# Designing a minibinder against a HicB family protein

The target is a HicB family protein: MNTMTCKGYAARIEYSDEDGLFVGHIAGIRDVVGFHGETVKELRSAFAEALDDYLETCARLNRPAQKPYSGKLSLRLTPELHASVAVKAQLANQSINQWVSEVLSREAHA

The starting binder is: GAEEVIIIFAPPEKDDEKARKRLERRLRRFAREAVRKAGLDPKLEEEIVKRLLANGSRALFRPDGYDDQ

Structure prediction before any mutation:
């Protein structure tokens, strides 16, 4: 929802009223890259600079830069489980993807 | 085997005294978030803040949520 993209990376953006700043963090990687700015223009410039710094750091360390996850996941389920999931989703008036996504979200945030 | 976690905080380049207090407060919140997201030992929060202040924008940490066993 509140996202910004640069060179194939996405960052989650929020406003810190306490600091009077927009704050961004690159999403979908284990490394932690943060940046901020007082305006959207400054924030976008800070994002590009932070990302360049990250990529250069990875290169200097001879380490591949982490790629953000696509959000796509392929699963191999037993036929019995697949059927059970399909029934649960139907009873909830959801697609299988919607139902599974909600279950996974709950478990990943527990 | 775990690789070091790269932690980067890109502060504004402007030198502003009032921004210094905001920067330190922001760095502390950022360090807390970095500990959580990277699975680092919470005791590393202060060290992350110190390294980011000293190095301008970047620090490297091992994920010491793992120990040699």
């Amino acid at each position: 929802m509140n996202t910004m993209t640069c060179k194939g990376y996405a960052a989650r953006i929020e406003y810190s009223d306490e600091d009077g700043l927009f704050v961004g963090h690159i999403a979908g990687i284990r490394d932690v890259v943060g940046f901020h700015g007082e305006t959207v223009k400054e924030l976008r410039s800070a994002f590009a600079e932070a990302l360049d710094d990250y990529l250069e750091t990875c290169a200097r360390l001879n380490r591949p830069a982490q790629k953000p996850y696509s959000g796509k996941l392929s699963l191999r389920l037993t036929p019995e489980l697949h059927a059970s999931v399909a029934v649960k989703a139907q009873l909830a008036n959801q697609s299988i993807n919607q139902w599974v996504s909600e279950v996974l979200s709950r478990e990943a945030h527990a | 085997g775990a690789e070091e976690v790269i932690i980067i905080f890109a502060p504004p380049e402007k030198d502003d005294e009032k921004a210094r207090k905001r920067l330190e407060r922001r760095l502390r919140r950022f360090a807390r978030e970095a500990v959580r997201k990277a699975g680092l030992d919470p005791k590393l929060e202060e060290e992350i803040v110190k390294r980011l202040l000293a190095n301008g924008s970047r620090a490297l940490f091992r994920p010491d949520g793992y120990d040699d066993q």

All structures and binding effects here are predictions from computer-built interfaces, not measurements.

## Trial 1

In the starting binder, our first parent sequence, strand residue Ile8 rests against target Val33, Asp53 and Tyr54, while helix residue Phe30 covers target His25, Val32 and Gly34. If isoleucine 8 to glutamate and phenylalanine 30 to glutamine were the only differences, would binding remain the same?

No, predicted binding falls sharply, and no reliable complex emerges. Polar side chains probably suit these largely nonpolar contacts poorly, though either substitution could be responsible.

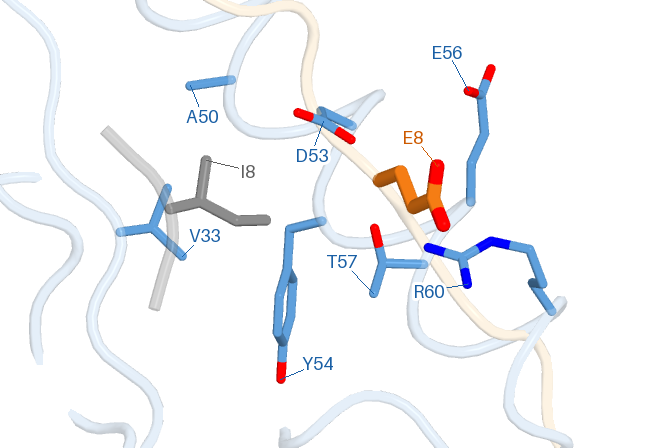
Isoleucine 8 to glutamate overlaid on the earlier pose, with the old side chain gray, the new one orange, and target residues including Val33, Asp53 and Tyr54 blue. Dashes in these pictures mark polar contacts in a single prediction; the discussion ignores those that don't recur across predictions.

## Trial 2

The binder's strand residue Ile6 touches target Asp31, Tyr54, Thr57, Leu61 and Arg63; its helical Ala38 grazes target Arg30 and Val32. Does the variant with isoleucine 6 to leucine and alanine 38 to leucine lose affinity?

No, predicted affinity is roughly preserved, and the parent sequence stays. Leu6 keeps its backbone hydrogen bonds but loses target Leu61 and Arg63, while Leu38 settles against target Val32. Loss and gain may cancel.

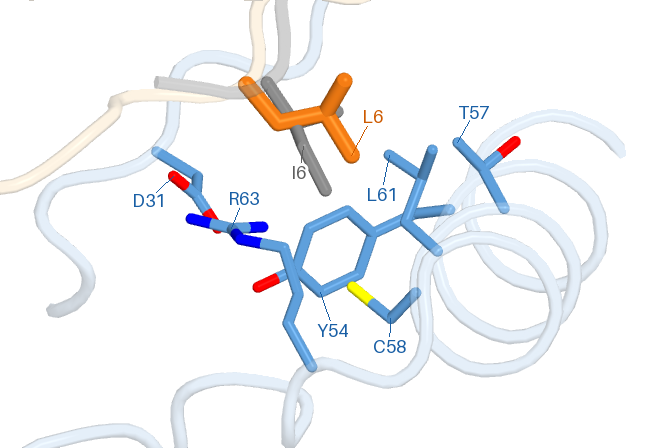
Isoleucine 6 to leucine, beside target Tyr54, Leu61 and Arg63.

## Trial 3

Binder Val5 brushes target Arg30, Asp31 and Arg63, next to the more engaged Ile6, and binder Phe30 covers the target's Val32 patch. How do valine 5 to isoleucine, isoleucine 6 to leucine and phenylalanine 30 to arginine change binding?

They erode predicted binding and leave the binder's placement uncertain. Leu6 is tolerated in trial 2, so a charge at position 30 is a plausible cause, though not an isolated one.

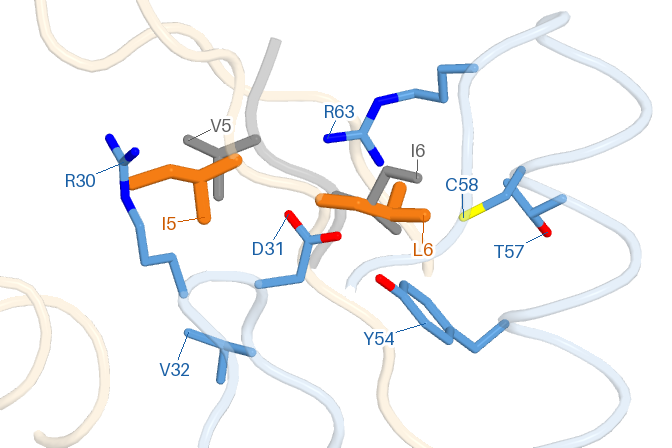
Valine 5 to isoleucine and isoleucine 6 to leucine, near target Arg30, Asp31 and Tyr54.

## Trial 4

On the binder's helix, Arg29 leans on target Glu18 and forms salt bridges with it and Asp19, while Ala38 hardly reaches the target. With only arginine 29 to lysine and alanine 38 to leucine, would binding remain the same?

No, predicted binding increases greatly, and this becomes the parent sequence. Lys29 keeps both salt bridges, and Leu38 meets target Val32. Binder Arg22 and Arg26 gain interactions with target Asp19, and binder Lys37 hydrogen-bonds to the backbone of target Ile29. The helix may sit more snugly, but Leu38 brings no net gain in trial 2, so credit stays with the pair.

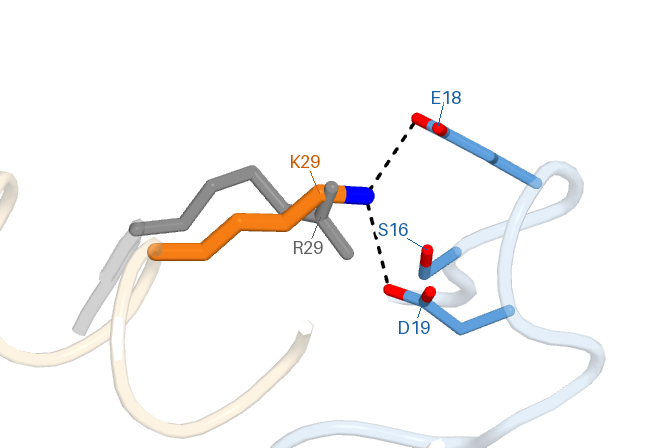
Arginine 29 to lysine, beside target Ser16, Glu18 and Asp19.

## Trial 5

Binder Ile7, on the strand, and Leu38 both contact target Val32. Do isoleucine 7 to valine and leucine 38 to histidine cost affinity?

Yes, predicted affinity is lost. Val7 still meets target Val32, but His38 instead lies against target Arg30 and hydrogen-bonds to its backbone. That polar bond may not repay the reduced hydrophobic cover.

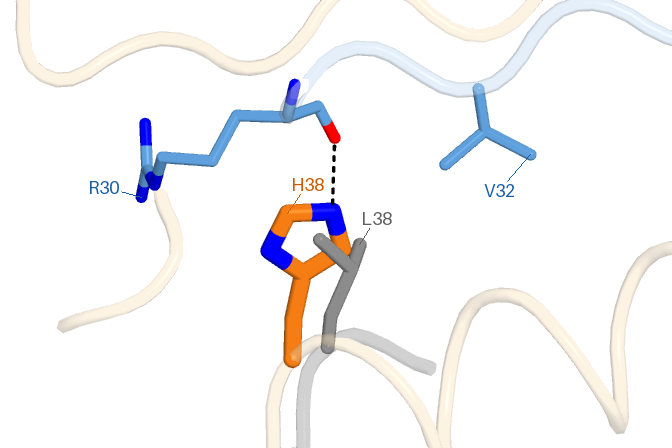
Leucine 38 to histidine, near target Arg30 and Val32.

## Trial 6

The binder's helical Arg22 and Arg25 form salt bridges with target Glu38 and Asp19 respectively, and its Ile7 touches target Val32. What do isoleucine 7 to glutamine, arginine 22 to glycine and arginine 25 to histidine do to binding?

They severely erode predicted binding, leaving no dependable docking arrangement. Removing positive charges opposite acidic residues, loosening a helix with glycine and making a nonpolar contact polar could all contribute.

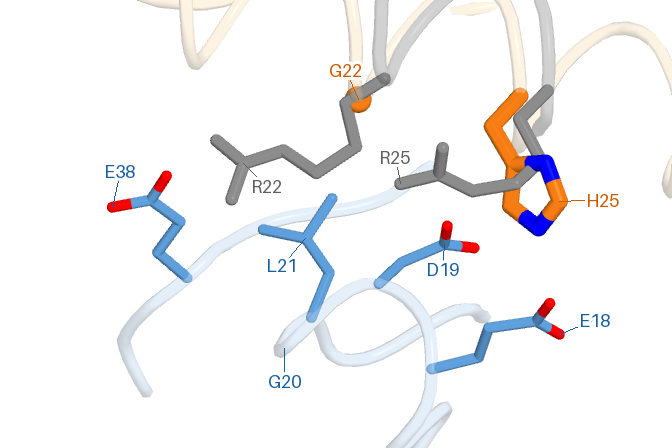
Arginine 22 to glycine and arginine 25 to histidine, near target Asp19, Leu21 and Glu38.

## Trial 7

Along the binder's strand, Ile7 meets target Val32 and Phe9 meets target His36. If only isoleucine 7 to leucine and phenylalanine 9 to tyrosine were introduced, would binding stay the same?

No, it is predicted to increase, and both substitutions enter the parent sequence. Leu7 only skims target Val32, while Tyr9 lies along target Gly34, Phe35 and His36 and hydrogen-bonds to the histidine. An aromatic ring with a hydroxyl plausibly suits this partly polar surface, although the tyrosine is not tested alone.

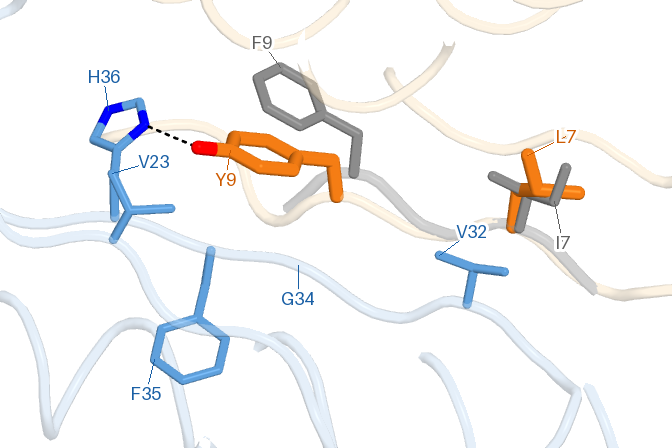
Phenylalanine 9 to tyrosine and isoleucine 7 to leucine, beside target Val32, Phe35 and His36.

## Trial 8

Binder Leu7 has little contact, whereas strand residue Ala10 pairs with the backbone of target Gly34 and touches target Ala50. Does the variant with leucine 7 to lysine and alanine 10 to glycine lose affinity?

Yes, much of the predicted affinity is lost. The strand slips by one residue: Lys7 takes over backbone pairing with target Val32 and Gly34 and forms a salt bridge with target Asp53, while Gly10 nearly loses touch. The new charge and glycine's flexibility may together encourage this poorer alignment.

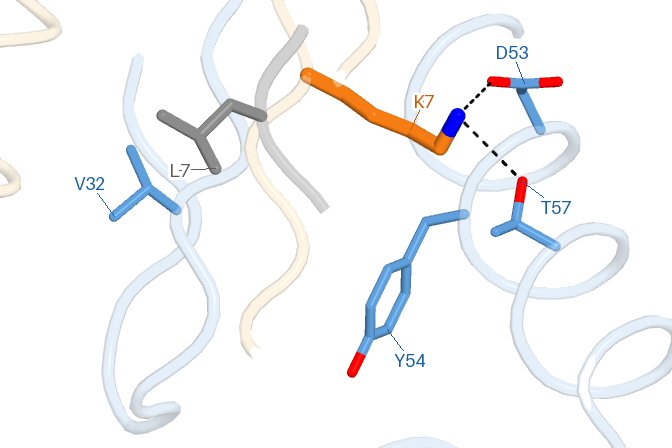
Leucine 7 to lysine, with the old binder overlaid on the new pose, near target Asp53, Tyr54 and Thr57.

## Trial 9

Binder Ile6 lies against the target helix at Tyr54, Thr57 and Leu61, and binder Phe30 spans target His25 and Val32 through Gly34. How do isoleucine 6 to leucine and phenylalanine 30 to arginine change binding?

They weaken predicted binding drastically, and no trustworthy complex results. This echoes trial 3 without the change at position 5, adding to the suspicion that arginine cannot replace the ring.

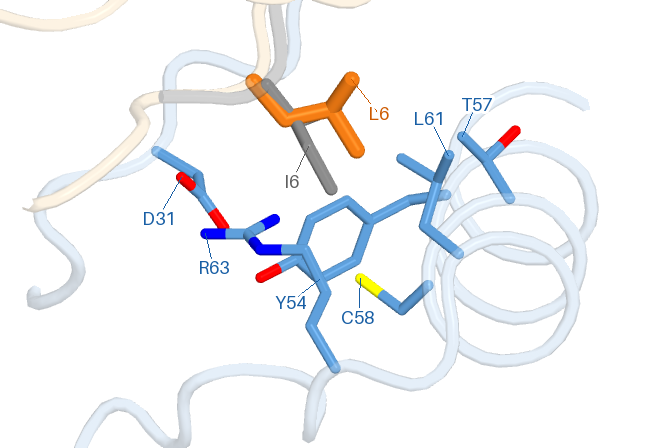
Isoleucine 6 to leucine, near target Tyr54, Thr57 and Leu61.

## Trial 10

Binder Leu7 skims target Val32, on the patch that Phe30 covers. Would binding remain the same with just leucine 7 to alanine and phenylalanine 30 to tryptophan?

No, predicted binding decreases greatly. Ala7 remains marginal, and Trp30 keeps target Val32 through Gly34 but loses His25. The larger ring may fit poorly, but these modest contact changes do not explain so large a drop.

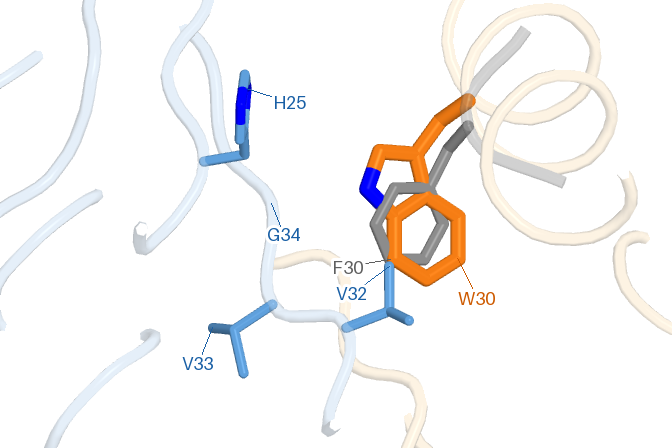
Phenylalanine 30 to tryptophan, beside target His25, Val32, Val33 and Gly34.

## Trial 11

In the binder's loops, Ala2 and Asp68 have no lasting target contact, and Pro11 grazes target Glu49. Do alanine 2 to proline, proline 11 to alanine and aspartate 68 to glutamate cost affinity?

No, the variant gains predicted affinity and becomes the parent sequence. Ala11 meets target His36, binder Pro12 reaches target Gly37 and Glu42, and binder Lys14 forms a salt bridge with that glutamate. Pro2 and Glu68 remain disengaged. Removing a rigid proline may let the loop settle, though the three substitutions are not separated.

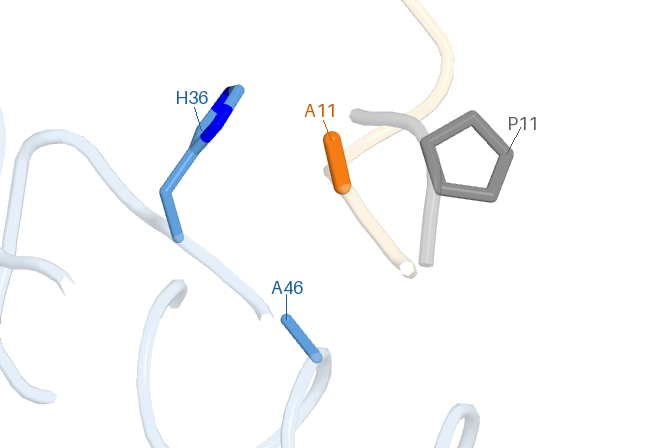
Proline 11 to alanine, near target His36 and Ala46.

## Trial 12

Binder Arg22 touches target Asp19 and Leu21 and pairs with Glu38's charge; binder Leu38 contacts target Arg30 and Val32. How do arginine 22 to glutamine and leucine 38 to phenylalanine affect binding?

They leave predicted binding about as it is, and neither is kept. Gln22 gives up the salt bridge but hydrogen-bonds to the backbone of target Asp19, which may compensate. Phe38, also large and hydrophobic, keeps leucine's partners.

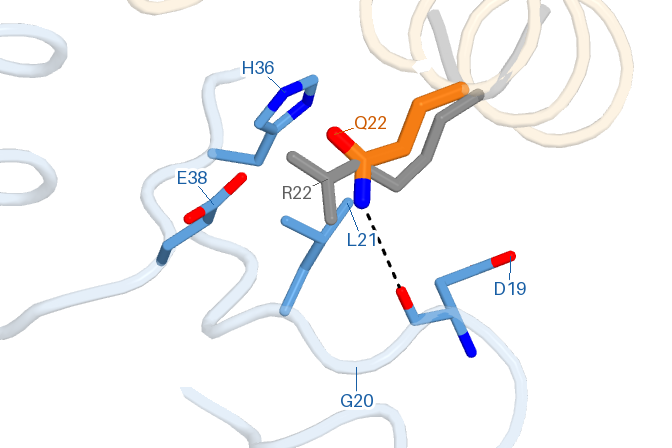
Arginine 22 to glutamine, beside target Asp19, Leu21 and Glu38.

## Trial 13

Binder Ile8 contacts target Asp53 and Tyr54, Arg22 bridges to target Glu38, and helical Lys37 hydrogen-bonds to the target backbone at Ile29 and Asp31. With isoleucine 8 to phenylalanine, arginine 22 to asparagine and lysine 37 to glutamate, would binding remain the same?

No, it is expected to decrease. Phe8 retains strand pairing, but neighboring Ile6 loses target Thr57 and Leu61. Asn22 lacks the salt bridge, and Glu37 loses lysine's hydrogen bonds. Both crowding and lost polar contacts are plausible causes.

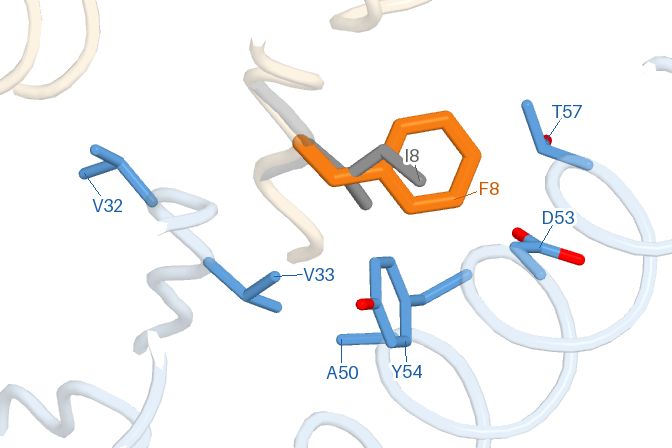
Isoleucine 8 to phenylalanine, near target Val33, Asp53 and Tyr54.

## Trial 14

In the binder's loops, Glu4 hydrogen-bonds through its backbone to target Arg63, while Ser57 has no regular partner. Does the variant with glutamate 4 to proline and serine 57 to leucine lose affinity?

No, computed affinity is essentially preserved, and the parent sequence stands. Pro4 keeps the bond, probably because it does not need the side chain, and Leu57 stays off the interface.

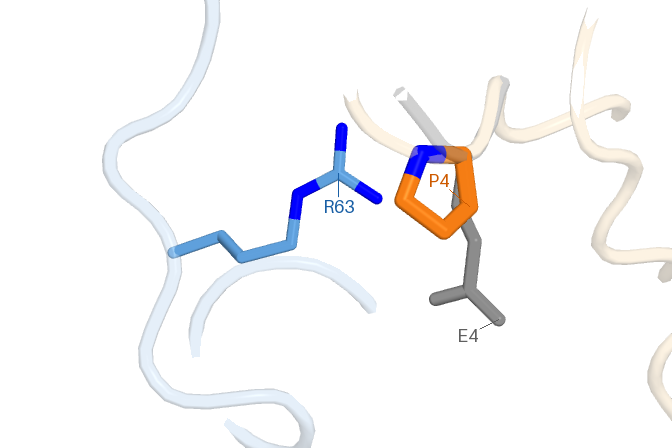
Glutamate 4 to proline, beside target Arg63.

## Trial 15

On the binder's helix, Leu23 brushes target His36, Ala34 meets target Val32, and Leu38 touches target Arg30 and Val32. What do leucine 23 to proline, alanine 34 to glutamine and leucine 38 to valine do to binding?

They erode predicted binding heavily. Gln34 still meets target Val32, but Pro23 and Val38 make no sustained contact, and binder Arg22, Phe30 and Lys37 lose some interactions. Proline may distort the helix, while valine may be too short to reach.

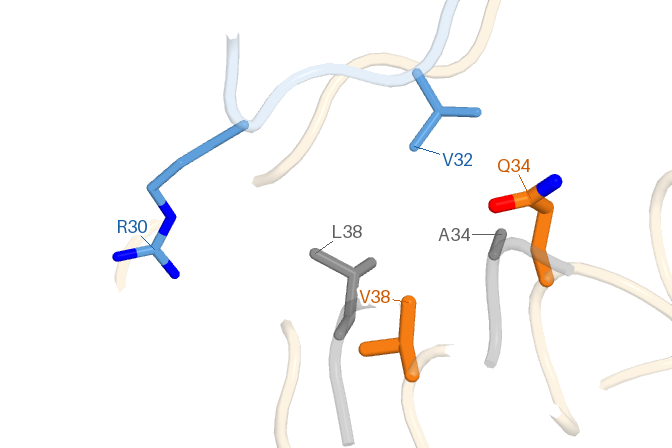
Alanine 34 to glutamine and leucine 38 to valine, near target Arg30 and Val32.

## Trial 16

Binder loop residues Ser57 and Asp67 do not consistently touch the target. If serine 57 to leucine and aspartate 67 to phenylalanine were the only differences, would binding remain the same?

Yes, predicted binding stays about the same, and neither is adopted. Neither new residue engages the target, so the added hydrophobic surface presumably has nothing to bury itself against.

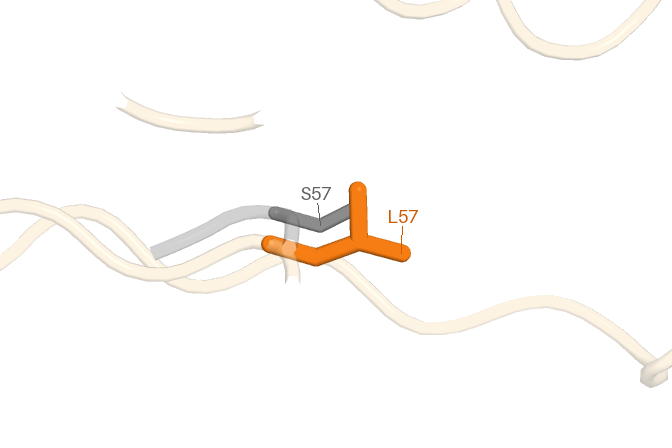
Serine 57 to leucine, with no target residue close enough to draw.

## Trial 17

Binder Tyr9 hydrogen-bonds to target His36, Arg22 bridges to target Glu38, and Phe30 spans the target's Val32 patch. Do tyrosine 9 to phenylalanine, arginine 22 to isoleucine and phenylalanine 30 to methionine cost affinity?

Yes, predicted affinity is lost. Phe9 keeps the ring contacts without the hydrogen bond, Ile22 forms no salt bridge, and Met30 reaches only target Val32. Any of these losses could contribute.

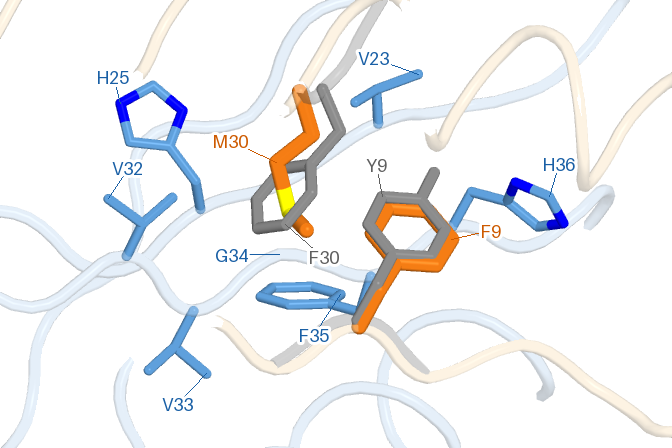
Tyrosine 9 to phenylalanine and phenylalanine 30 to methionine, near target His25, Val32 and His36.

## What this target wants

The best design comes from trial 11 and is predicted to bind far better than the start: GPEEVILIYAAPEKDDEKARKRLERRLRKFAREAVRKLGLDPKLEEEIVKRLLANGSRALFRPDGYDEQ

It carries Lys29 and Leu38 from trial 4, Leu7 and Tyr9 from trial 7, and Pro2, Ala11 and Glu68 from trial 11.

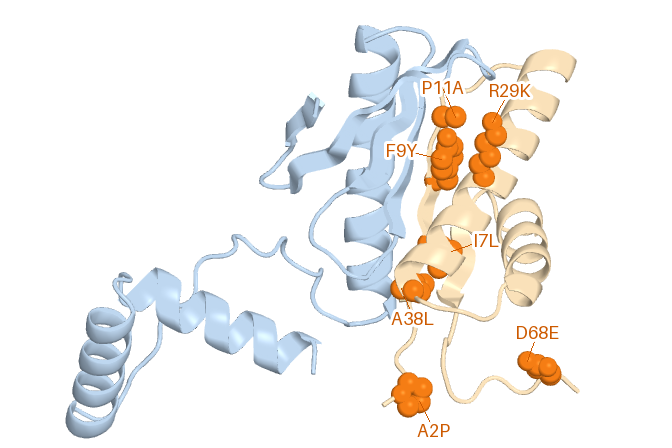
The final complex, with the target pale blue, the binder pale orange and the side chains that differ from the start as orange spheres.

The predictions favor a binder strand paired with the target backbone from Val32 to His36. Isoleucines at binder positions 6 and 8 face the target helix, with leucine tolerated at 6. Tyrosine at 9 offers a ring and a hydrogen bond, followed by small alanines at 10 and 11.

On the binder's helix, they favor phenylalanine at 30 and a large hydrophobic residue at 38, both against target Val32, and lysine at 37 to bond with the target backbone. Positive side chains at 22, 25, 26 and 29 complement target Glu18, Asp19 and Glu38, although glutamine is tolerated at 22.

Because substitutions come in groups, individual preferences remain inferences. The predictions disfavor designs that replace Phe30, put charges at 7 or 8, strip several positive charges from the helix, or place glycine or proline within it. Hydrophobic additions to loops away from the target bring no predicted benefit.